# Designing a minibinder for an Alkalispirochaeta CopG family transcriptional regulator

Target sequence: MAAPSEQKIRYGFVGIIVENRQRLGARINQILATHADCIVGRLGLPNLEEGTLSIITLIVRASTDEMGSLSGKLGALPGVTVKTGLQSLPGATTPGGEPGAESGAESGEKP

Starting binder: DDDLEGLSIEEIFQIQIDLLKFLLEQLGKDDDGNPLYEIEELRIKKNVYFGDDSDSKYNEAYVKDPDNPEDSLYVTIKLKKVQ

In silico complex, binder last:
Amino acid sequence: MAAPSEQKIRYGFVGIIVENRQRLGARINQILATHADCIVGRLGLPNLEEGTLSIITLIVRASTDEMGSLSGKLGALPGVTVKTGLQSLPGATTPGGEPGAESGAESGEKP
Amino acid sequence: DDDLEGLSIEEIFQIQIDLLKFLLEQLGKDDDGNPLYEIEELRIKKNVYFGDDSDSKYNEAYVKDPDNPEDSLYVTIKLKKVQ
Repeated sequence: MAAPSEQKIRYGFVGIIVENRQRLGARINQILATHADCIVGRLGLPNLEEGTLSIITLIVRASTDEMGSLSGKLGALPGVTVKTGLQSLPGATTPGGEPGAESGAESGEKP
Repeated sequence: DDDLEGLSIEEIFQIQIDLLKFLLEQLGKDDDGNPLYEIEELRIKKNVYFGDDSDSKYNEAYVKDPDNPEDSLYVTIKLKKVQ
């Protein structure tokens, strides 16, 4: 059990575009169920282009590590596009200290 | 706005709508850079997550579970394909 250095819970988003829902829908839902504890909002558009294209939006409350895990699993699926971001929160341990000046950049995904 | 310790249900919904608009742009744009789709209509089904129920504050209210599909959060969104 290794705790990454200073991972705070933050609000973030995950945008998911699925090009082949009949093949991928069950796997996507299984991944989302695995991360259900951090998902605070979900919207789905399962039937764009007569069912060949789907959009899912998620709002999450997660550490950077869990966000990376969720987005990585989804993005590894062929035909799935994932966009993510984390918001800045009061009390974040990030140095710099520009309070309220910066929204969550895509820098939350570490290598 | 500055109180981001806990987002209200309305704030979460608004962020999700903004994210949806962003994702619609990722599906493709016309020659002028406009999204191919627009949101035409929103219908929101109340459940334990978006409802005004005093006891319904739990985030797990929309976990998708094969045995309990009603615990999913649903928002019905109608899009208009711009052509």

All structures and outcomes here are computed predictions, and none is a laboratory measurement.

## Variant 1: L27F + K64H

This pair ranks lower than the starting binder, our initial working design. It puts an aromatic ring in the first helix and replaces a charged lysine in the second strand with histidine. Neither binder is placed reliably on the target, so contacts cannot explain the drop.

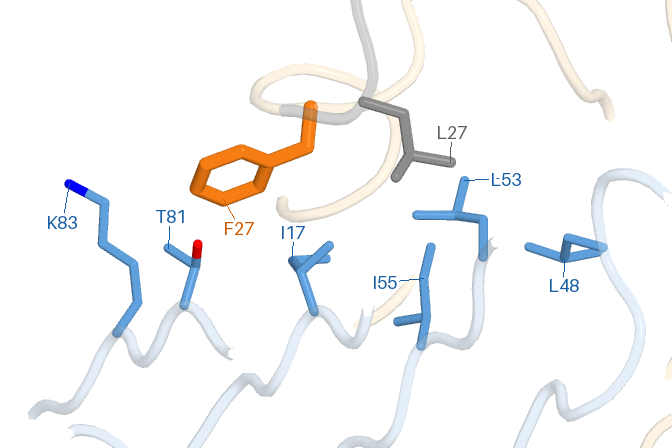
L27F near the target's I17, I55 and K83, with the old side chain gray, the new one orange and target residues blue. These views use one predicted model apiece and draw its polar contacts as dashes; a bond that most other predictions lack is treated as absent in the text.

## Variant 2: L7W

L7W leaves the ranking about where it was. Tryptophan gives the binder's opening loop a much larger surface to bury, but the docking remains uncertain, and leucine stays.

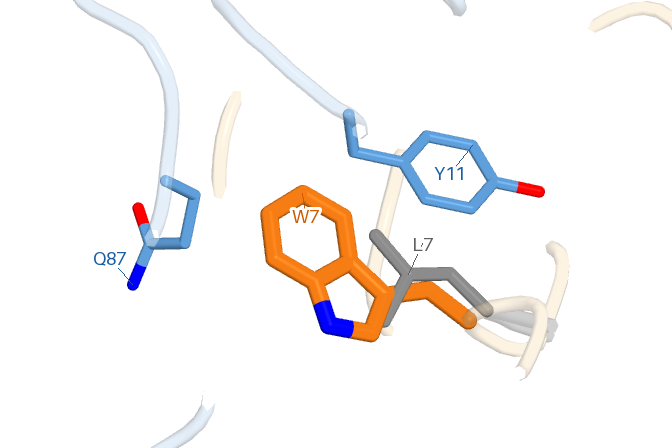
L7W beside the target's Y11 and Q87.

## Variant 3: L4F

The ranking hardly moves with L4F. This aromatic swap in the same loop also leaves the binder without a settled position, and it is not kept.

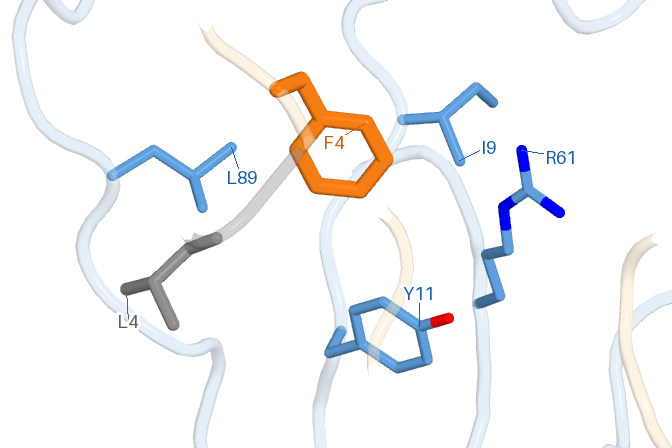
L4F with the target's I9, Y11, R61 and L89, the old binder overlaid on the new pose.

## Variant 4: I15M + Q16V + N59W

Together these swaps rank lower. Two reshape the first helix, and the third replaces a small polar loop residue with tryptophan. The added hydrophobic surface yields no trustworthy interface, and no single swap can be blamed.

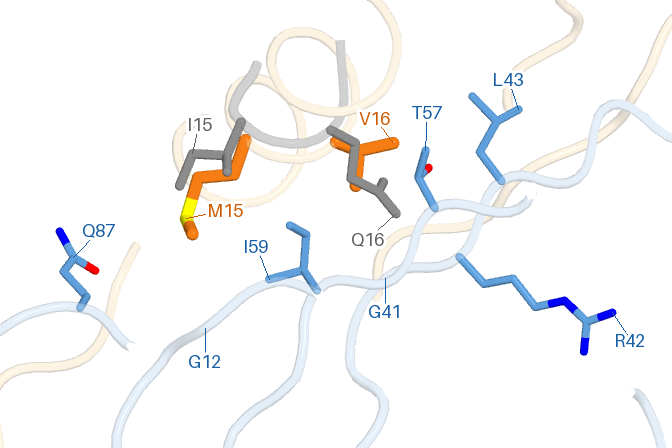
Q16V and I15M near the target's G12, L43, T57 and I59.

## Variant 5: L19F + L24Q + Y37W

Predicted binding diminishes with this trio. The first helix gains a ring and trades a leucine for polar glutamine, while the first strand gets a larger aromatic. With the complex still uncertain, the cause is unclear, and the starting binder remains the working design.

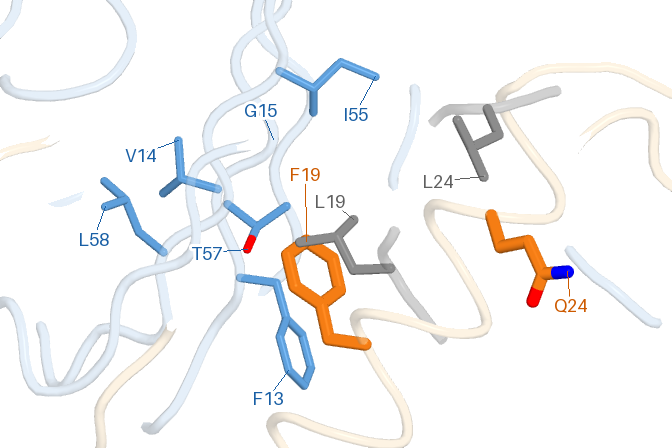
L19F and L24Q near the target's F13, G15, I55 and T57.

## Variant 6: L27V

L27V ranks roughly level with the working design. Valine shortens this helix side chain while keeping it hydrophobic, but no dependable docking emerges, so leucine is retained.

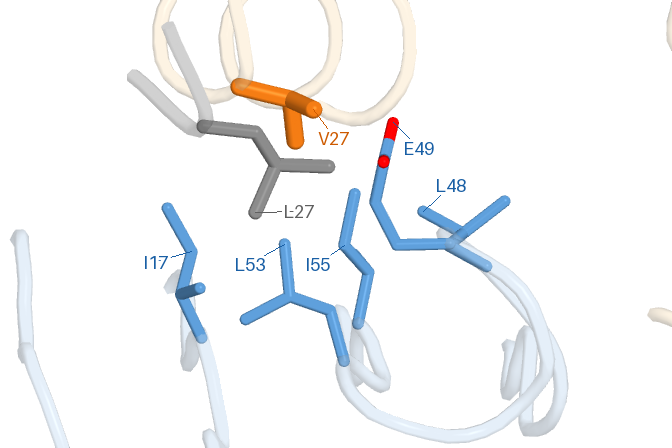
L27V with the target's I17, L48, L53 and I55.

## Variant 7: V63K

V63K makes no real difference to the ranking. A long, positive side chain replaces a compact hydrophobic one in the second strand, with no reliable contacts to read for either. The swap is set aside.

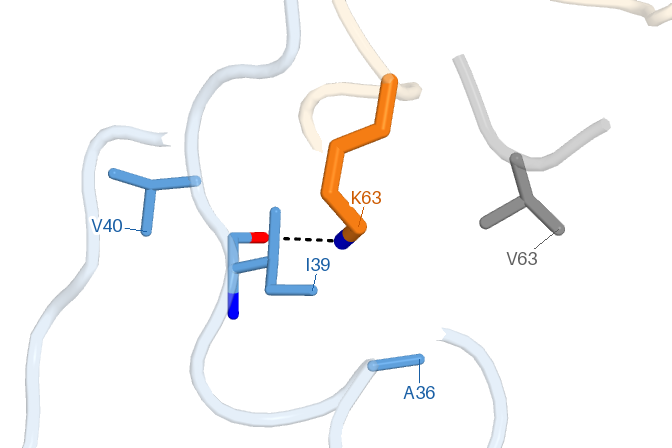
V63K near the target's A36, I39 and V40, with the old binder superimposed on the new pose.

## Variant 8: S54P

S54P ranks far higher and becomes the working design. Where the serine version had no convincing placement, the binder now docks, with its loop residue P54 resting against N29 in a target helix. The binder's first helix lies across the target's strands.

One small contact seems too little to explain such a gain. Proline restricts the backbone, so it may hold the loop in a shape that suits the whole interface.

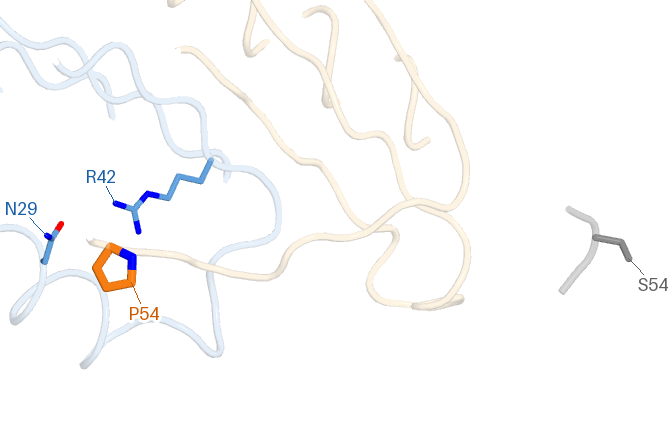
S54P beside the target's N29 and R42, with the old binder overlaid on the new pose.

## Variant 9: Q16M + L42W

This combination is predicted to diminish binding sharply. In the working design, helix residue Q16 lies against the target's G41, R42, L43 and I59, hydrogen bonding to the G41 backbone and to both the backbone and side chain of T57. The binder's L42, in its first strand, has no lasting contact with the target.

After the swaps, the docking is uncertain again. Methionine cannot reproduce those hydrogen bonds, and tryptophan might disturb the binder's own fold, but this variant cannot separate the effects. Both are discarded.

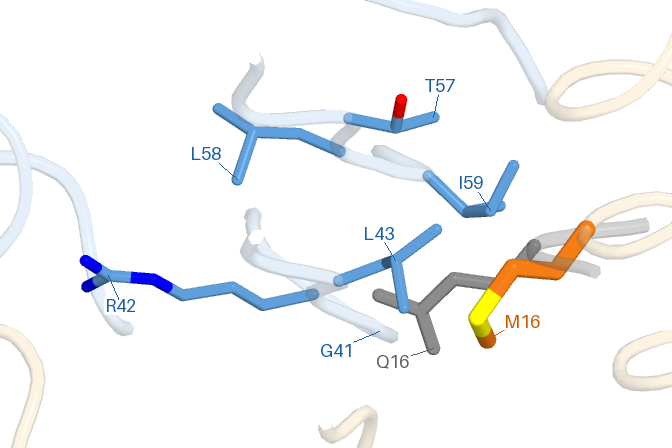
Q16M among the target's G41, R42, L43, T57 and I59.

## Variant 10: Q26E

Q26E ranks far lower. The binder's Q26, in the first helix, leans on the target's I17, whereas glutamate forms a salt bridge with the target's K83. That sounds attractive, but charged groups pay to shed water, and a charge beside hydrophobic strand residues may cost more than the pairing returns. Glutamine stays.

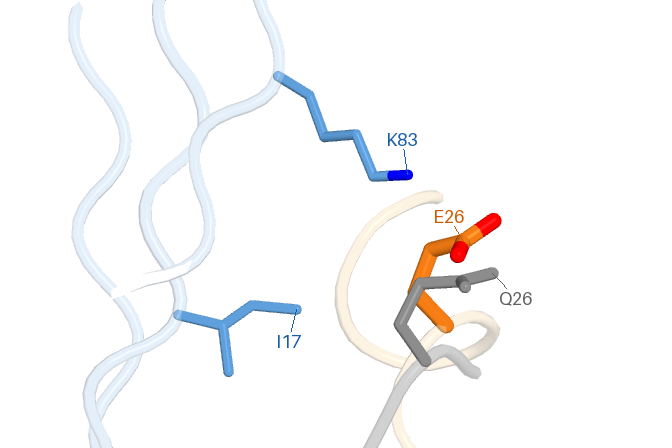
Q26E with the target's I17 and K83.

## Variant 11: F50W

Predicted binding falls steeply with F50W. The binder's loop residue F50 makes no consistent target contact, yet enlarging it leaves the whole complex in doubt. Perhaps phenylalanine supports the loop from within and tryptophan fits poorly there. The swap is dropped.

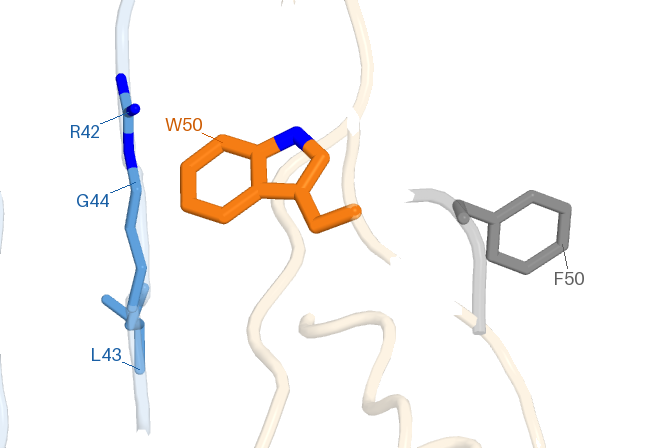
F50W near the target's R42, L43 and G44, with the variant laid onto the earlier design's pose.

## Variant 12: L19V + Y58K

The pair ranks higher, and both swaps enter the working design. On the first helix, L19 touched the target's F13, G15 and T57, and the smaller valine keeps F13 and T57. Loop position 58 only grazes the target's G44 and P46, whether tyrosine or lysine.

Elsewhere, the binder's L20 and L24 lose touch with the target's I55, and Q26 leaves I17, so added contact does not explain the gain. Valine may let the helix seat differently, or lysine may suit a largely exposed loop, but neither is tested alone.

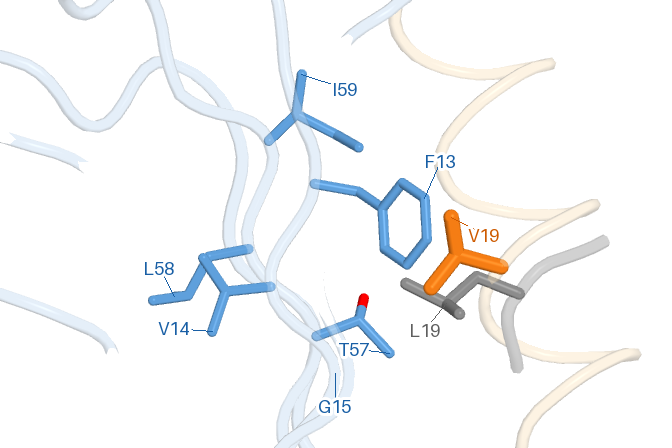
L19V with the target's F13, G15, T57 and I59.

## Variant 13: S56D

S56D sends the ranking far lower. The binder's loop serine just brushes the target's P46, while aspartate makes glancing contact with R21, N29, R42 and P46, forming no salt bridge with either arginine. The binder's L24 and I77 gain contacts with the target's I55 and L45, respectively, so the contacts offer no clear reason for the loss. The new charge may unsettle the loop carrying P54, and serine is retained.

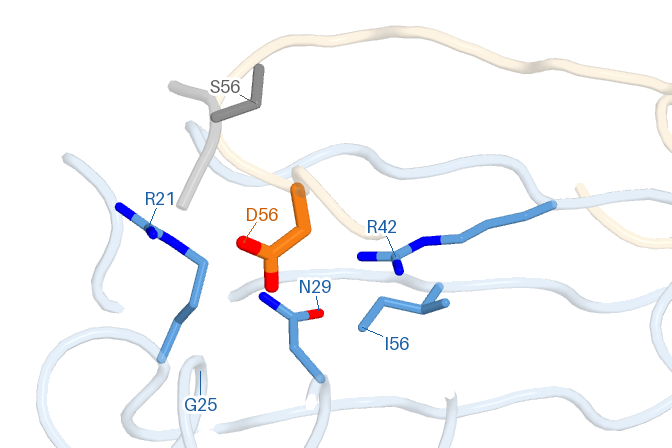
S56D near the target's R21, N29 and R42, with the old binder superimposed on the new pose.

## Variant 14: I15M + Q16M + L23M

These swaps are predicted to boost binding, and all three join the working design. Each sits on the first helix. M15 keeps isoleucine's contact with the target's I59 and adds G12. M16 gives up glutamine's hydrogen bonds to T57 but packs against it, along with G41, R42, L43 and I59. M23 retains leucine's contacts with G15 and I55 and extends to I16, I17 and K83. The binder's V63 also meets the target's G41.

Long, flexible methionines plausibly mold to this sheet, reaching into the space its glycines leave, though the credit belongs to the group. I15M and Q16M both appeared earlier in lower-ranking combinations, so their value may depend on context. The polar bonds of Q16 are evidently dispensable here.

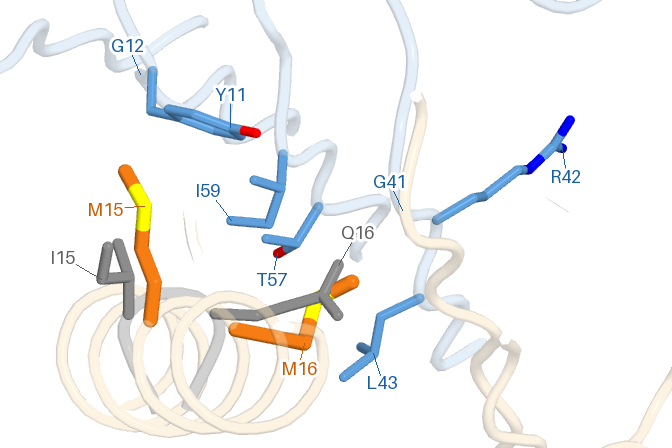
Q16M and I15M with the target's G12, G41, R42, L43, T57 and I59.

## Variant 15: G6K

With G6K, the ranking is essentially unchanged. Glycine and lysine alike only skim the target's Y11 from the opening loop. The binder's D3 picks up the target's K8 while V63 loses G41, with no apparent net benefit, so glycine stays.

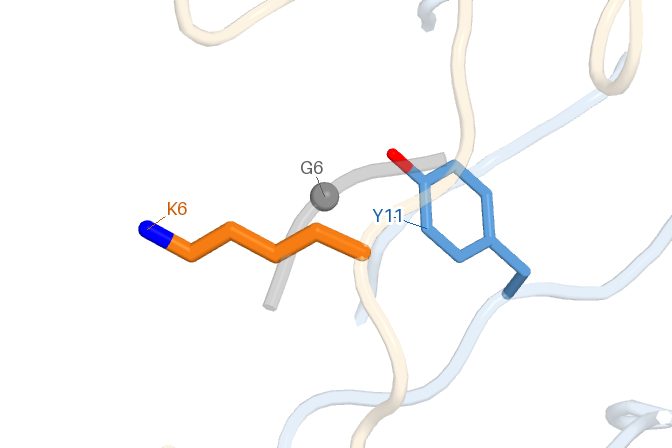
G6K beside the target's Y11, with the old binder overlaid on the new pose.

## Variant 16: D3Y

D3Y ranks about the same as the working design. Neither side chain at this loop position holds a contact with the target, which may be why the choice matters little. The binder's Q26 and Y62 gain contacts with the target's K83 and G41, respectively, but the swap is not carried forward.

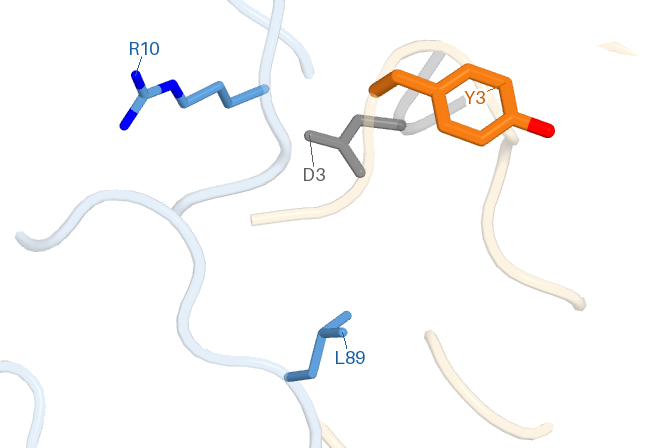
D3Y near the target's R10 and L89.

## What this target wants

The best design is variant 14, carrying I15M + Q16M + V19 in place of L19 + L23M in the first helix and S54P + Y58K in the loop. It ranks far higher than the start and has a confidently predicted interface.

Final binder: DDDLEGLSIEEIFQMMIDVLKFMLEQLGKDDDGNPLYEIEELRIKKNVYFGDDPDSKKNEAYVKDPDNPEDSLYVTIKLKKVQ

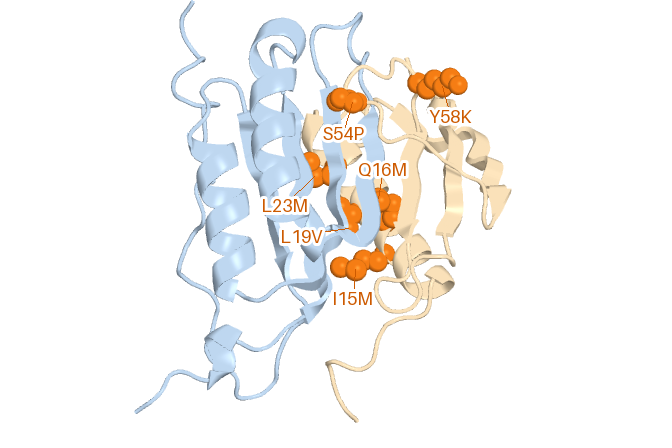
The final complex, with the target pale blue, the binder pale orange and side chains that differ from the start as orange spheres.

The predictions favor a hydrophobic helix face against the target's sheet. Flexible methionines at binder positions 15, 16 and 23 and a compact valine at 19 work with I12, L20, F22 and L27 to cover the target's Y11, F13, I17, L43, L45, I55, T57 and I59. The binder's A61, I77 and L79 add nonpolar cover over L43 and L45.

Alongside, the models favor an extended strand, with the binder's E60, Y62 and K64 pairing backbone to backbone with the target's G44, R42 and V40. Acidic binder residues D52 and D67 form salt bridges with the target's R42 and R61, while the binder's Y37 hydrogen bonds to the target's E49 and its L7 rests on Y11. These features come from the starting sequence and are largely untested in the docked complex.

The clearest single preference is proline at binder position 54, beside the target's N29. The predictions argue against acidic side chains at 26 and 56, tryptophan at 50, and the combination Q16M + L42W, while the swaps tried at 3 and 6 offer little. Overall, they favor a well-seated helix and a restrained loop over simply adding bulk, charge or contacts.